# Fitting a minibinder to a DUF6968 protein

How does a small protein grip a surface that is both charged and greasy? Our target, a DUF6968 domain-containing protein from Sphingomonadales, offers an acid-rich loop beside nonpolar side chains and exposed backbone. A binder has to cover the greasy parts while finding partners for any polar groups it takes away from water.

Target sequence: MKTPSDVGDIVASRIFDREDGKVSLSFHKPGPYPDPELDADPDDPPWRCFYTIAFPDGETKRSYSVGIDSIQALLLAFAGAMQALQYVGDGTPTRRPPLQWLGEDDLGLSIRHFE

Starting minibinder, 94 residues: MITKKEIDEMGKLVKEFGKKNGILTDIDPHIKKRAVQKVLGEPIKNVKEKKEIFEKLSDEDYGKVFLRILKMLSRKDEKFKPFLEKFEELFLNR

Folding the sequences together gives this model.
């Protein structure tokens, strides 16, 4: 019941360290996402990229990004994952406990652009 | 009728809410352009669109685009439903 049929296979993952255990992040293969609010063109649909985060207490978070193509969806999924790792998401601005990757506070998920 | 400025103010609240709750609200600009085309009922052809197209929308058309965005966000996460319900009341209440 918690796994939508269109989530897709995992194509990339990373494990982070937290005081109470491991946090895992997975990005799923982007797929077509015919959204009735965006377009009715079945030949050129938007794309959706799911990502999943599993926490040591058994909590799982899953969300997605939407892009004009699979690359845009994937790039936005990195941004979404970073936000989901930072905040609990219970309706309050409560931050999650700190994470490390390879012993560093930088989680390595920022994509550099010139803006 | 709610104005573009008032819509922008609610948009800022939605964006801050998303950030603090770890929910992505950023919209691919190309997806946003599709929403504008849908509202106007015609493709934007033969014109290099600048951000000016959003500035030239009527308050009503701008609100229709924002409504579509709120529906997208609410489908993604129910925590946005209060924003959608409030905006529907303000925008559709005559």
């Amino acid at each position: 019941m918690k796994t939508p049929s269109d989530v897709g296979d995992i194509v990339a993952s990373r494990i982070f360290d937290r005081e109470d255990g491991k946090v895992s992040l997975s990005f799923h293969k982007p797929g077509p996402y015919p959204d009735p609010e965006l377009d009715a063109d079945p030949d050129d649909p938007p794309w959706r990229c799911f990502y999943t985060i599993a926490f040591p207490d058994g909590e799982t978070k899953r969300s997605y990004s939407v892009g004009i193509d699979s690359i845009q969806a994937l790039l936005l999924a990195f941004a979404g994952a970073m936000q989901a790792l930072q905040y609990v998401g219970d309706g309050t601005p409560t931050r999650r406990p700190p994470l490390q990757w390879l012993g560093e506070d930088d989680l390595g998920l920022s994509i550099r652009h010139f803006e | 009728m709610i104005t573009k400025k008032e819509i922008d103010e609610m948009g800022k609240l939605v964006k801050e809410f998303g950030k603090k709750n770890g929910i992505l609200t950023d919209i691919d600009p190309h997806i946003k352009k599709r929403a504008v085309q849908k509202v106007l009922g015609e493709p934007i052809k033969n014109v290099k669109e600048k951000k000016e197209i959003f500035e030239k929308l009527s308050d009503e058309d701008y609100g229709k685009v924002f409504l579509r965005i709120l529906k997208m966000l609410s489908r993604k996460d129910e925590k946005f439903k209060p924003f959608l319900e409030k905006f529907e009341e303000l925008f559709l209440n005559r």

Every structure and verdict here is a computer model's view of the interface, not a lab measurement. Each design mutates the current lead, the best binder so far, and is compared with it.

## 1. F17→Y, N21→Q and R75→S

In binder helix 1, F17 grazes target G91 and N21 hydrogen-bonds to the backbone of target G91 and T92. In helix 4, R75 forms a salt bridge with target D35. Are these mutations harmful or helpful? Very harmful, the prediction says. No convincing complex emerges, perhaps because serine cannot replace the salt bridge, though any of the three could be responsible.

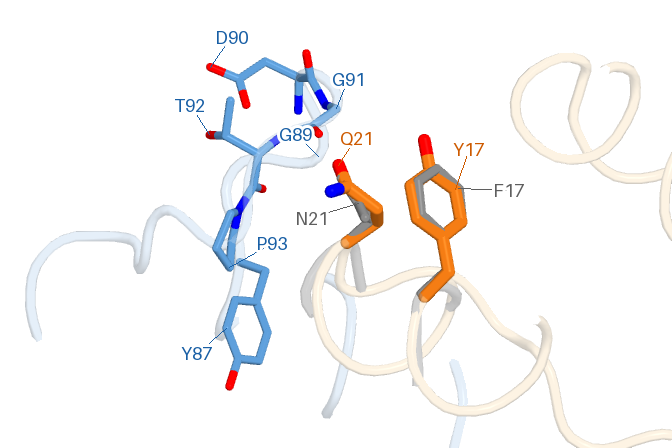
N21→Q and F17→Y overlaid on the earlier pose near target Y87, G91 and T92, with old side chains gray, new ones orange and target residues blue. Dashes in these pictures mark polar contacts in a single prediction; the text follows the consensus of the predictions, so the two can differ.

## 2. D26→E and M72→S

The binder's loop residue D26 just brushes target L76, while M72 in helix 4 rests against target E37 and L38. Suppose we swap both. Is that an upgrade? Yes, a predicted upgrade, and this becomes the current lead. E26 now packs against L76, and S72 hydrogen-bonds to target D35 while still touching L38. Glutamate's extra reach may help, as may a hydroxyl beside the acidic loop.

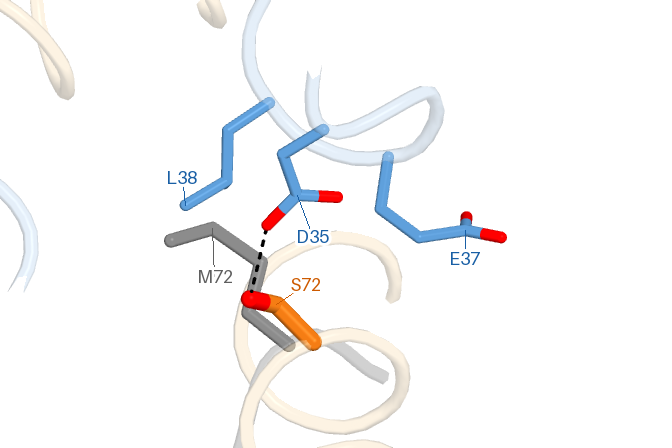
M72→S beside target D35, E37 and L38.

## 3. H30→Y

H30, in binder helix 2, leans on target I68. Were it tyrosine, how would the binder fare? Likely far worse than the current lead. Y30 still touches I68, but contacts shift elsewhere: binder L24 leaves target S65, and binder R75 loses a salt bridge to target E37. The larger ring may nudge the whole binder.

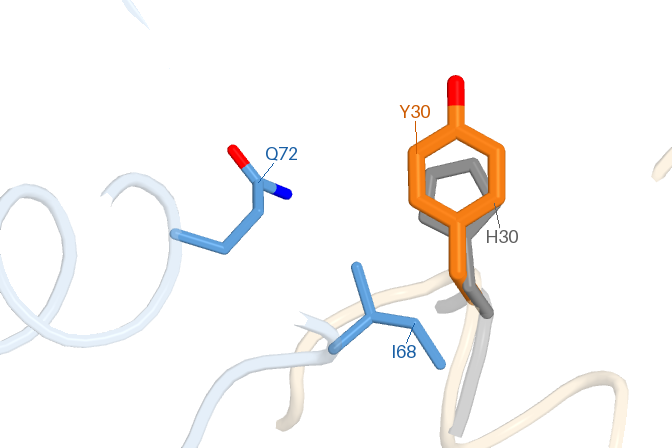
H30→Y beside target I68 and Q72.

## 4. L24→N

The binder's loop residue L24 nestles among target S65, L76, A79 and G80. Is asparagine harmful or helpful here? Very harmful, by prediction. N24 keeps only the G80 contact, suggesting that a polar amide is a poor match for this largely nonpolar patch.

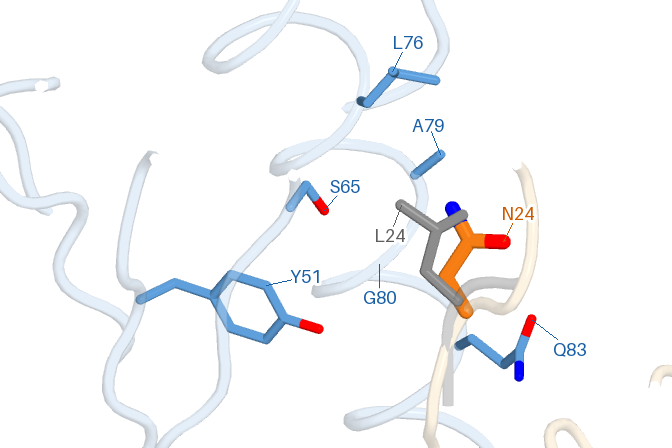
L24→N among target S65, L76, A79 and G80.

## 5. L24→I

Suppose the same leucine, in the same patch, becomes isoleucine. Would that improve binding? No, a steep downgrade is predicted. I24 holds on to target S65, A79 and G80 but misses L76. Greasiness alone seems insufficient, and branching closer to the backbone probably spoils the fit.

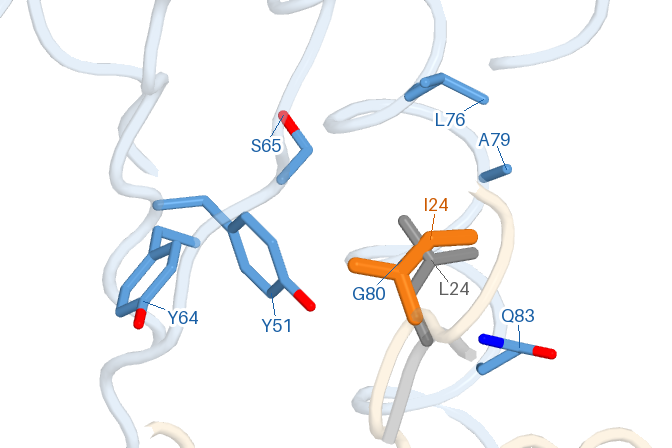
L24→I among target S65, L76, A79 and G80.

## 6. R34→M, K71→L and S72→D

R34 in binder helix 2 forms salt bridges with target D39 and D44. In helix 4, K71 touches target E37 and S72 hydrogen-bonds to target D35. How would a binder with all three mutations fare? Likely far worse, with no reliable placement on the target. Removing two positive charges and adding a negative one plausibly sets it against the acidic loop.

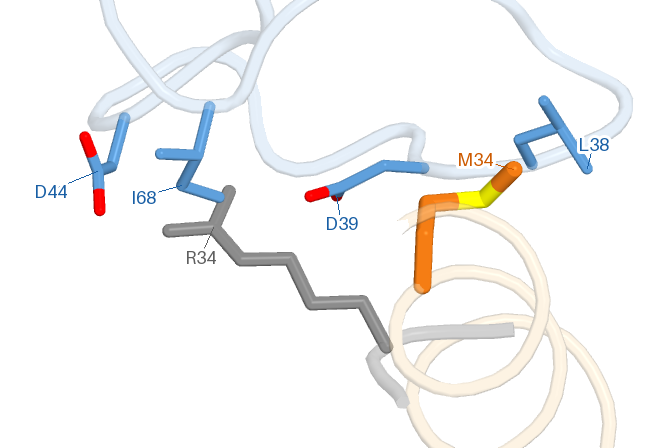
R34→M overlaid on the earlier pose near target D39, D44 and I68.

## 7. K19→Y, K20→E and A35→L

In binder helix 1, K19 skims target Q83 and Y87, and K20 lies against target Y87 and P93. A35 in helix 2 hardly reaches target L38. Is this trio harmful or helpful? Helpful, the model suggests, and all three carry forward. Y19 settles against Q83 and Y87 and L35 against L38, while E20 keeps only P93. Larger side chains probably fill gaps, although no mutation can take sole credit.

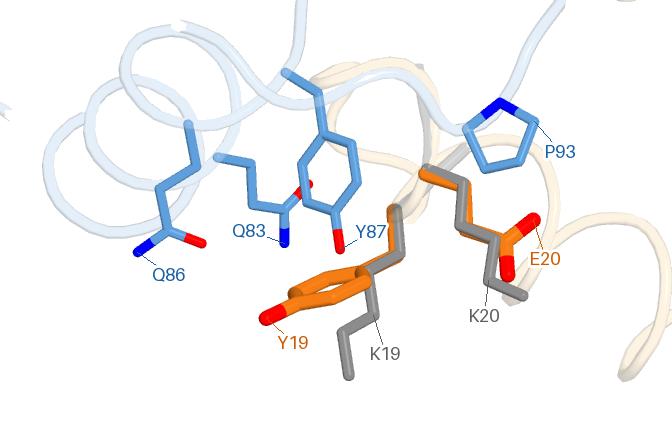
K19→Y and K20→E near target Q83, Y87 and P93.

## 8. K76→F

K76, in binder helix 4, lies along target Y64 and hydrogen-bonds to its backbone. Suppose phenylalanine takes over. Is that an upgrade? No, a large predicted downgrade. F76 still meets Y64, but its ring cannot donate the hydrogen bond. That bond may steady the wider interface, since binder L24, E26 and K79 also lose contacts.

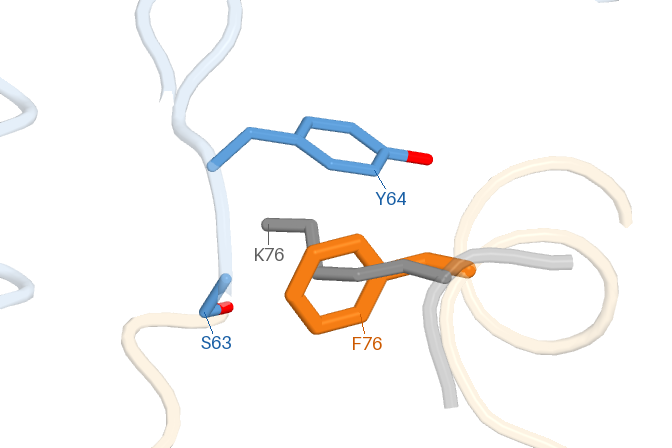
K76→F beside target S63 and Y64.

## 9. D28→T, I44→Y and K76→V

The binder's loop residue D28 hydrogen-bonds to target Q72 and the backbone of target I68. Binder I44, in another loop, has no lasting contact, and K76 holds target Y64. Were all three changed, how would the design fare? Likely much worse, with no dependable pose. Threonine lacks aspartate's charge and valine's side chain cannot hydrogen-bond, so both polar attachments may suffer.

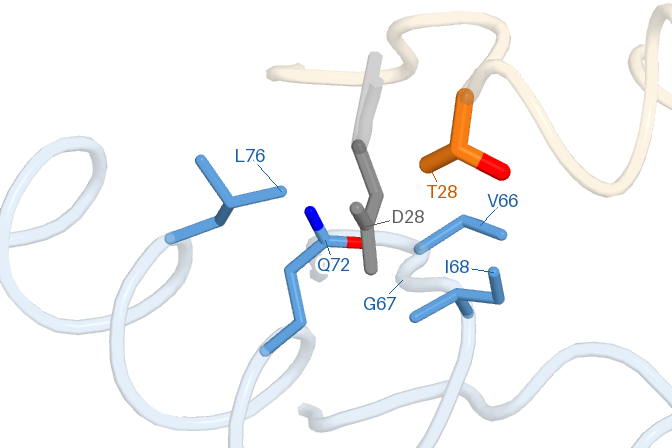
D28→T near target G67, I68 and Q72.

## 10. I31→V

I31 in binder helix 2 touches target L38, P46, V66, G67 and I68. Is trimming it harmful or helpful? Neither, apparently, in the prediction, so the current lead stays. V31 reaches only G67 and I68, but its neighbors may compensate: binder I27 meets target L38, and binder D28 gains a backbone hydrogen bond with target V66.

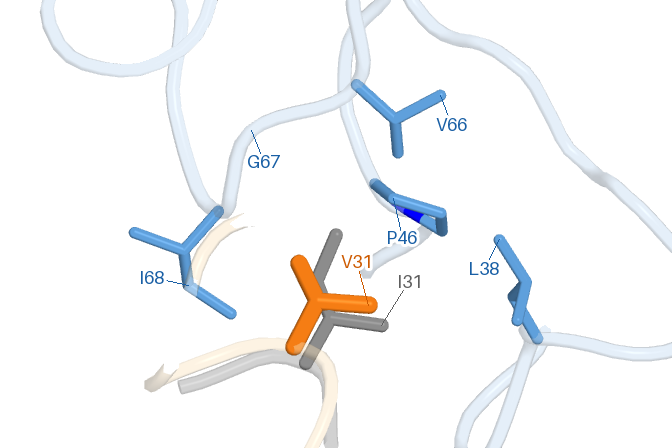
I31→V among target L38, P46, V66, G67 and I68.

## 11. K71→R

K71 in binder helix 4 sits against target E37. Suppose arginine replaces it. Would binding improve? No, the prediction is more of a wash, and lysine stays. R71 makes the same contact with the same charge, which probably explains the tie.

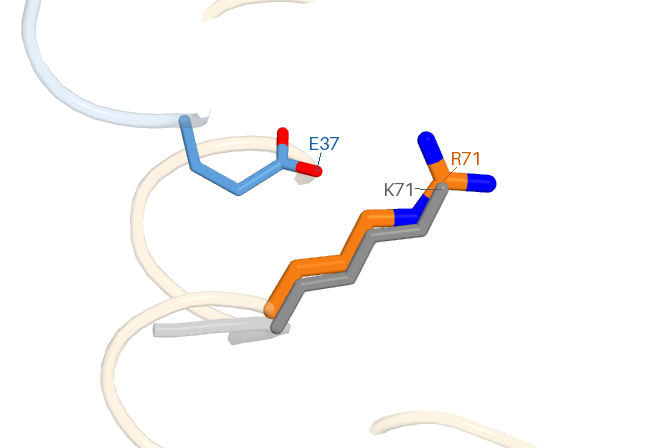
K71→R beside target E37.

## 12. G22→A, E26→V and R75→K

In the binder's loop, G22 lightly touches target G80, Q83, A84 and Y87, and E26 meets target L76. Binder R75 pairs with target D35. How would this triple mutant fare? Likely far worse than the current lead. It finds no clear pose. Alanine might crowd the loop, or lysine might fall short of D35, but these are guesses.

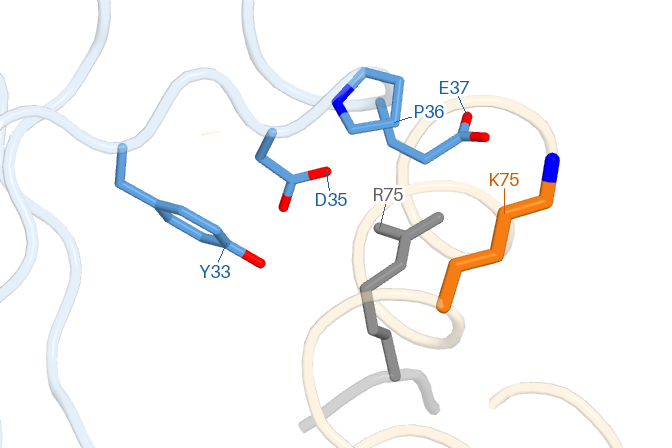
R75→K overlaid on the earlier pose near target D35, P36 and E37.

## 13. H30→R and R68→D

Binder H30 touches target I68, and R68 in helix 4 hydrogen-bonds to the backbone of target P36 and E37. Is this pair harmful or helpful? Severely harmful, it appears, as the model cannot place the binder with confidence. An aspartate facing the acidic loop is a reasonable suspect, though the bulkier R30 may contribute.

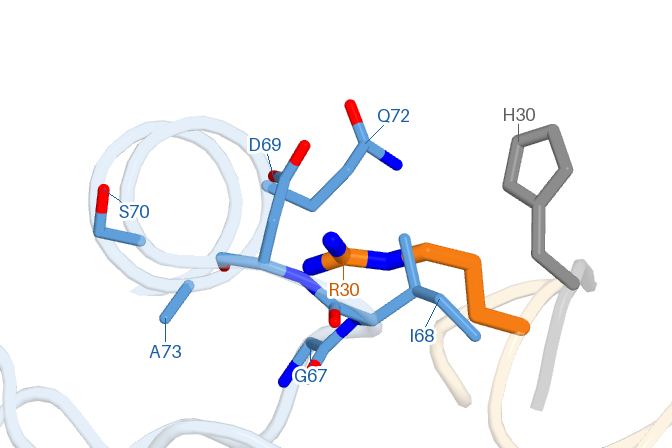
H30→R overlaid on the earlier pose near target I68, D69 and Q72.

## 14. Y19→H, N21→Y and R34→K

Binder Y19 covers target Q83 and Y87, while N21 and R34 hydrogen-bond to the target backbone at G91 and D44, respectively. Suppose we swap all three. An upgrade? No, a major downgrade is expected. H19 gains a hydrogen bond to Q83 and K34 keeps a salt bridge to D44, but both backbone bonds vanish. Binder K79 also lets go of target G89, D90 and G91. These losses probably outweigh the gains.

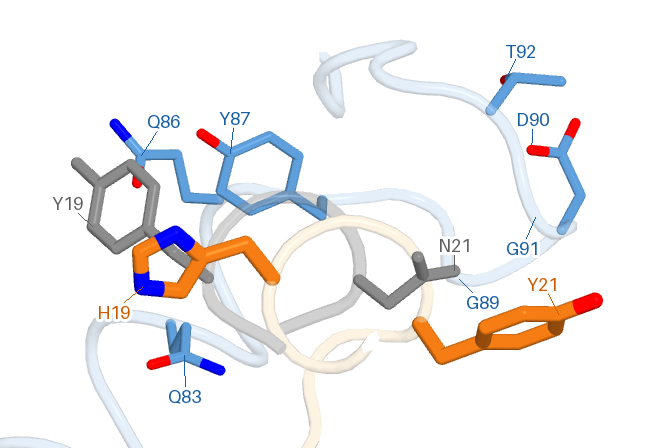
N21→Y and Y19→H near target Q83, Y87, G89 and G91.

## 15. E20→D, L35→M and K76→S

Binder E20, L35 and K76 contact target P93, L38 and Y64, respectively. Were the binder to carry these mutations, how would it fare? Likely far worse, with no trustworthy complex. Serine may be too short to reach the Y64 backbone, but the other two mutations cloud the picture.

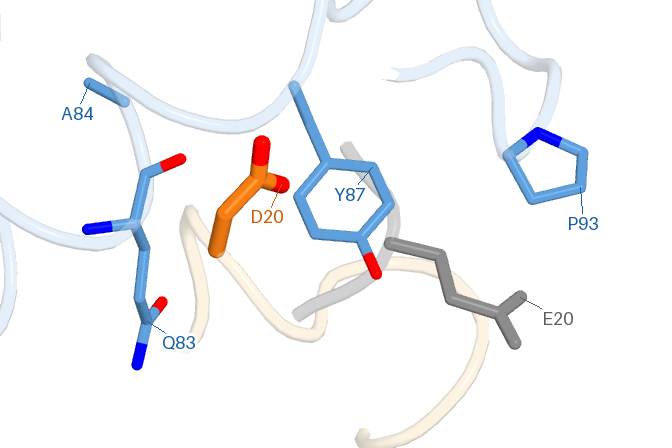
E20→D overlaid on the earlier pose near target Y87 and P93.

## 16. E20→K, D28→E and R75→K

Binder E20 touches target P93, D28 bonds to target I68 and Q72, and R75 pairs with target D35. Are a reversion and two charge-preserving swaps harmful or helpful? Very harmful, according to the model, which finds no settled pose. Side-chain length and shape may matter at 28 or 75, beyond charge alone.

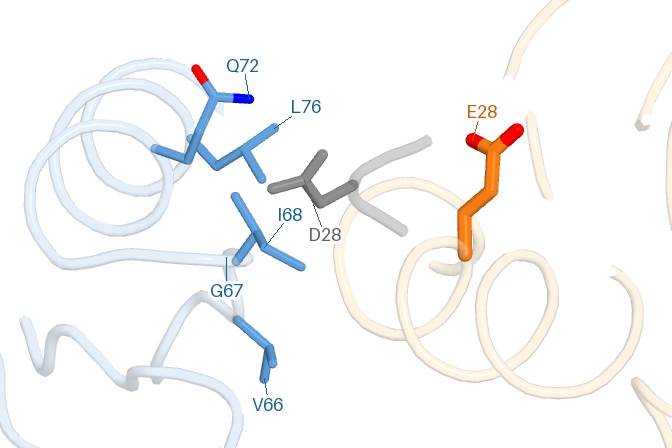
D28→E overlaid on the earlier pose near target G67, I68 and Q72.

## 17. Y19→D, N21→H and I31→P

Binder Y19 rests on target Q83 and Y87, N21 bonds to target G91, and I31 sits between target L38 and I68. Suppose all three change. Would that be an upgrade? No, a sharp predicted downgrade, without a credible pose. Proline could distort helix 2, and aspartate gives up tyrosine's broad packing surface.

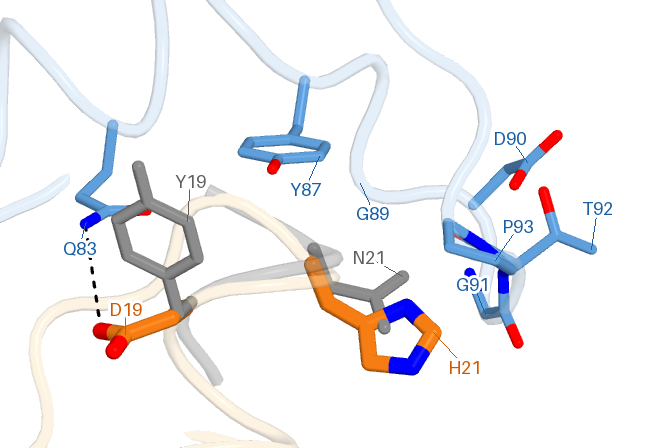
N21→H and Y19→D near target Q83, Y87 and G91.

## 18. K50→A

K50, in binder helix 3, makes no persistent contact with the target. Were it alanine, how would the binder fare? Likely better, and this becomes the current lead. A50 has no steady contact either, and binder R68 loses its hydrogen bond to the backbone of target P36. The contacts do not explain the gain.

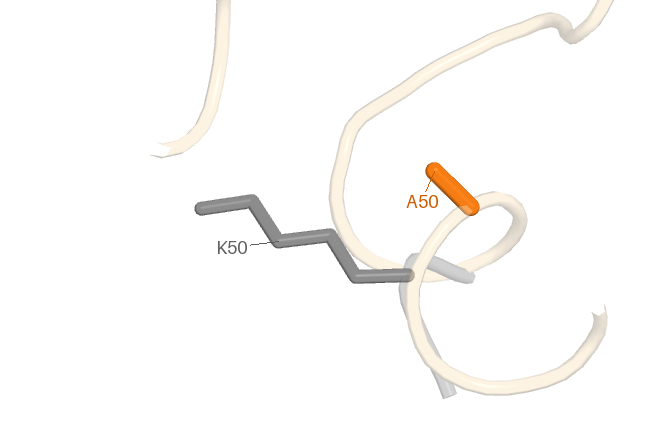
K50→A, with no target residue near enough to draw.

## 19. N21→H, H30→Y and I31→P

Binder N21 bonds to the backbone of target G91, while binder H30 and I31 both press on target I68. Is this combination harmful or helpful? Very harmful, by prediction, with no well-defined complex. H30→Y was already costly alone, and a helix-breaking proline next door probably adds to the trouble.

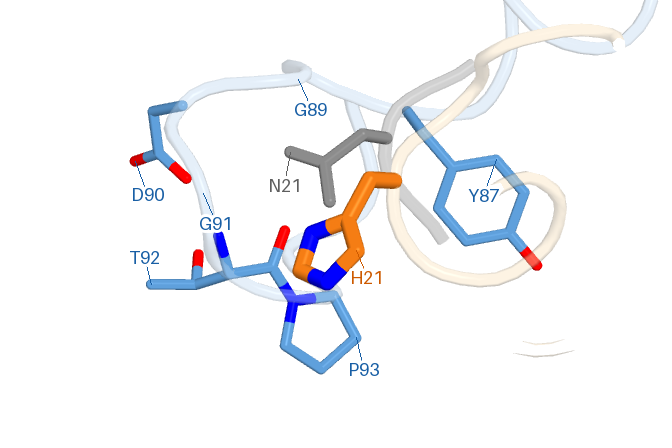
N21→H near target G89, G91 and T92.

## What this target wants

Design 18 is the overall best, carrying K19→Y, K20→E, D26→E, A35→L, K50→A and M72→S. It is predicted to be far better than the start, with a confidently modelled interface.

Final sequence: MITKKEIDEMGKLVKEFGYENGILTEIDPHIKKRLVQKVLGEPIKNVKEAKEIFEKLSDEDYGKVFLRILKSLSRKDEKFKPFLEKFEELFLNR

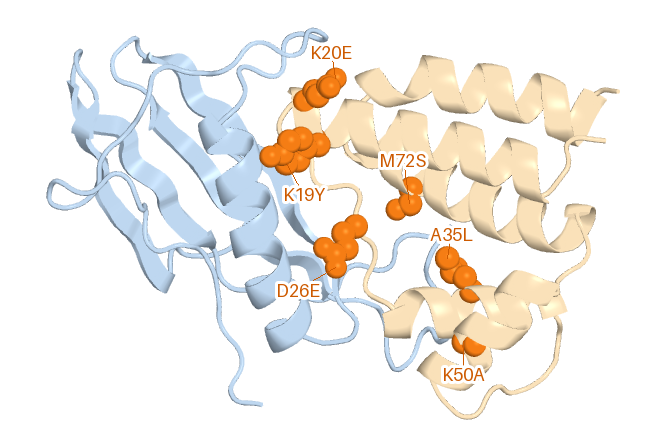
The final complex, with the target pale blue, the binder pale orange and side chains that differ from the start as orange spheres.

The predictions favor closely fitted packing on the target's nonpolar surface. Binder position 24 prefers leucine against target L76, A79 and G80, with even isoleucine falling well short. Beside target I68, binder position 30 prefers histidine to tyrosine, while 31 accepts isoleucine or valine. Binder Y19, E26 and L35 add packing, though each arrives with other mutations.

Along the target's acidic loop, the predictions favor positive charges and hydrogen-bond donors: binder R34, R68, S72 and R75, with lysine or arginine at 71. They also favor side chains that bond to exposed target backbone, including binder N21, D28, K76 and K79. Of these four, only K76 is tested alone.

The changes to avoid, on this computed evidence, are reshaping binder L24, enlarging H30 and trading a backbone hydrogen bond for nonpolar bulk. The combined mutations also caution, less directly, against acids facing the acidic loop and proline in helix 2.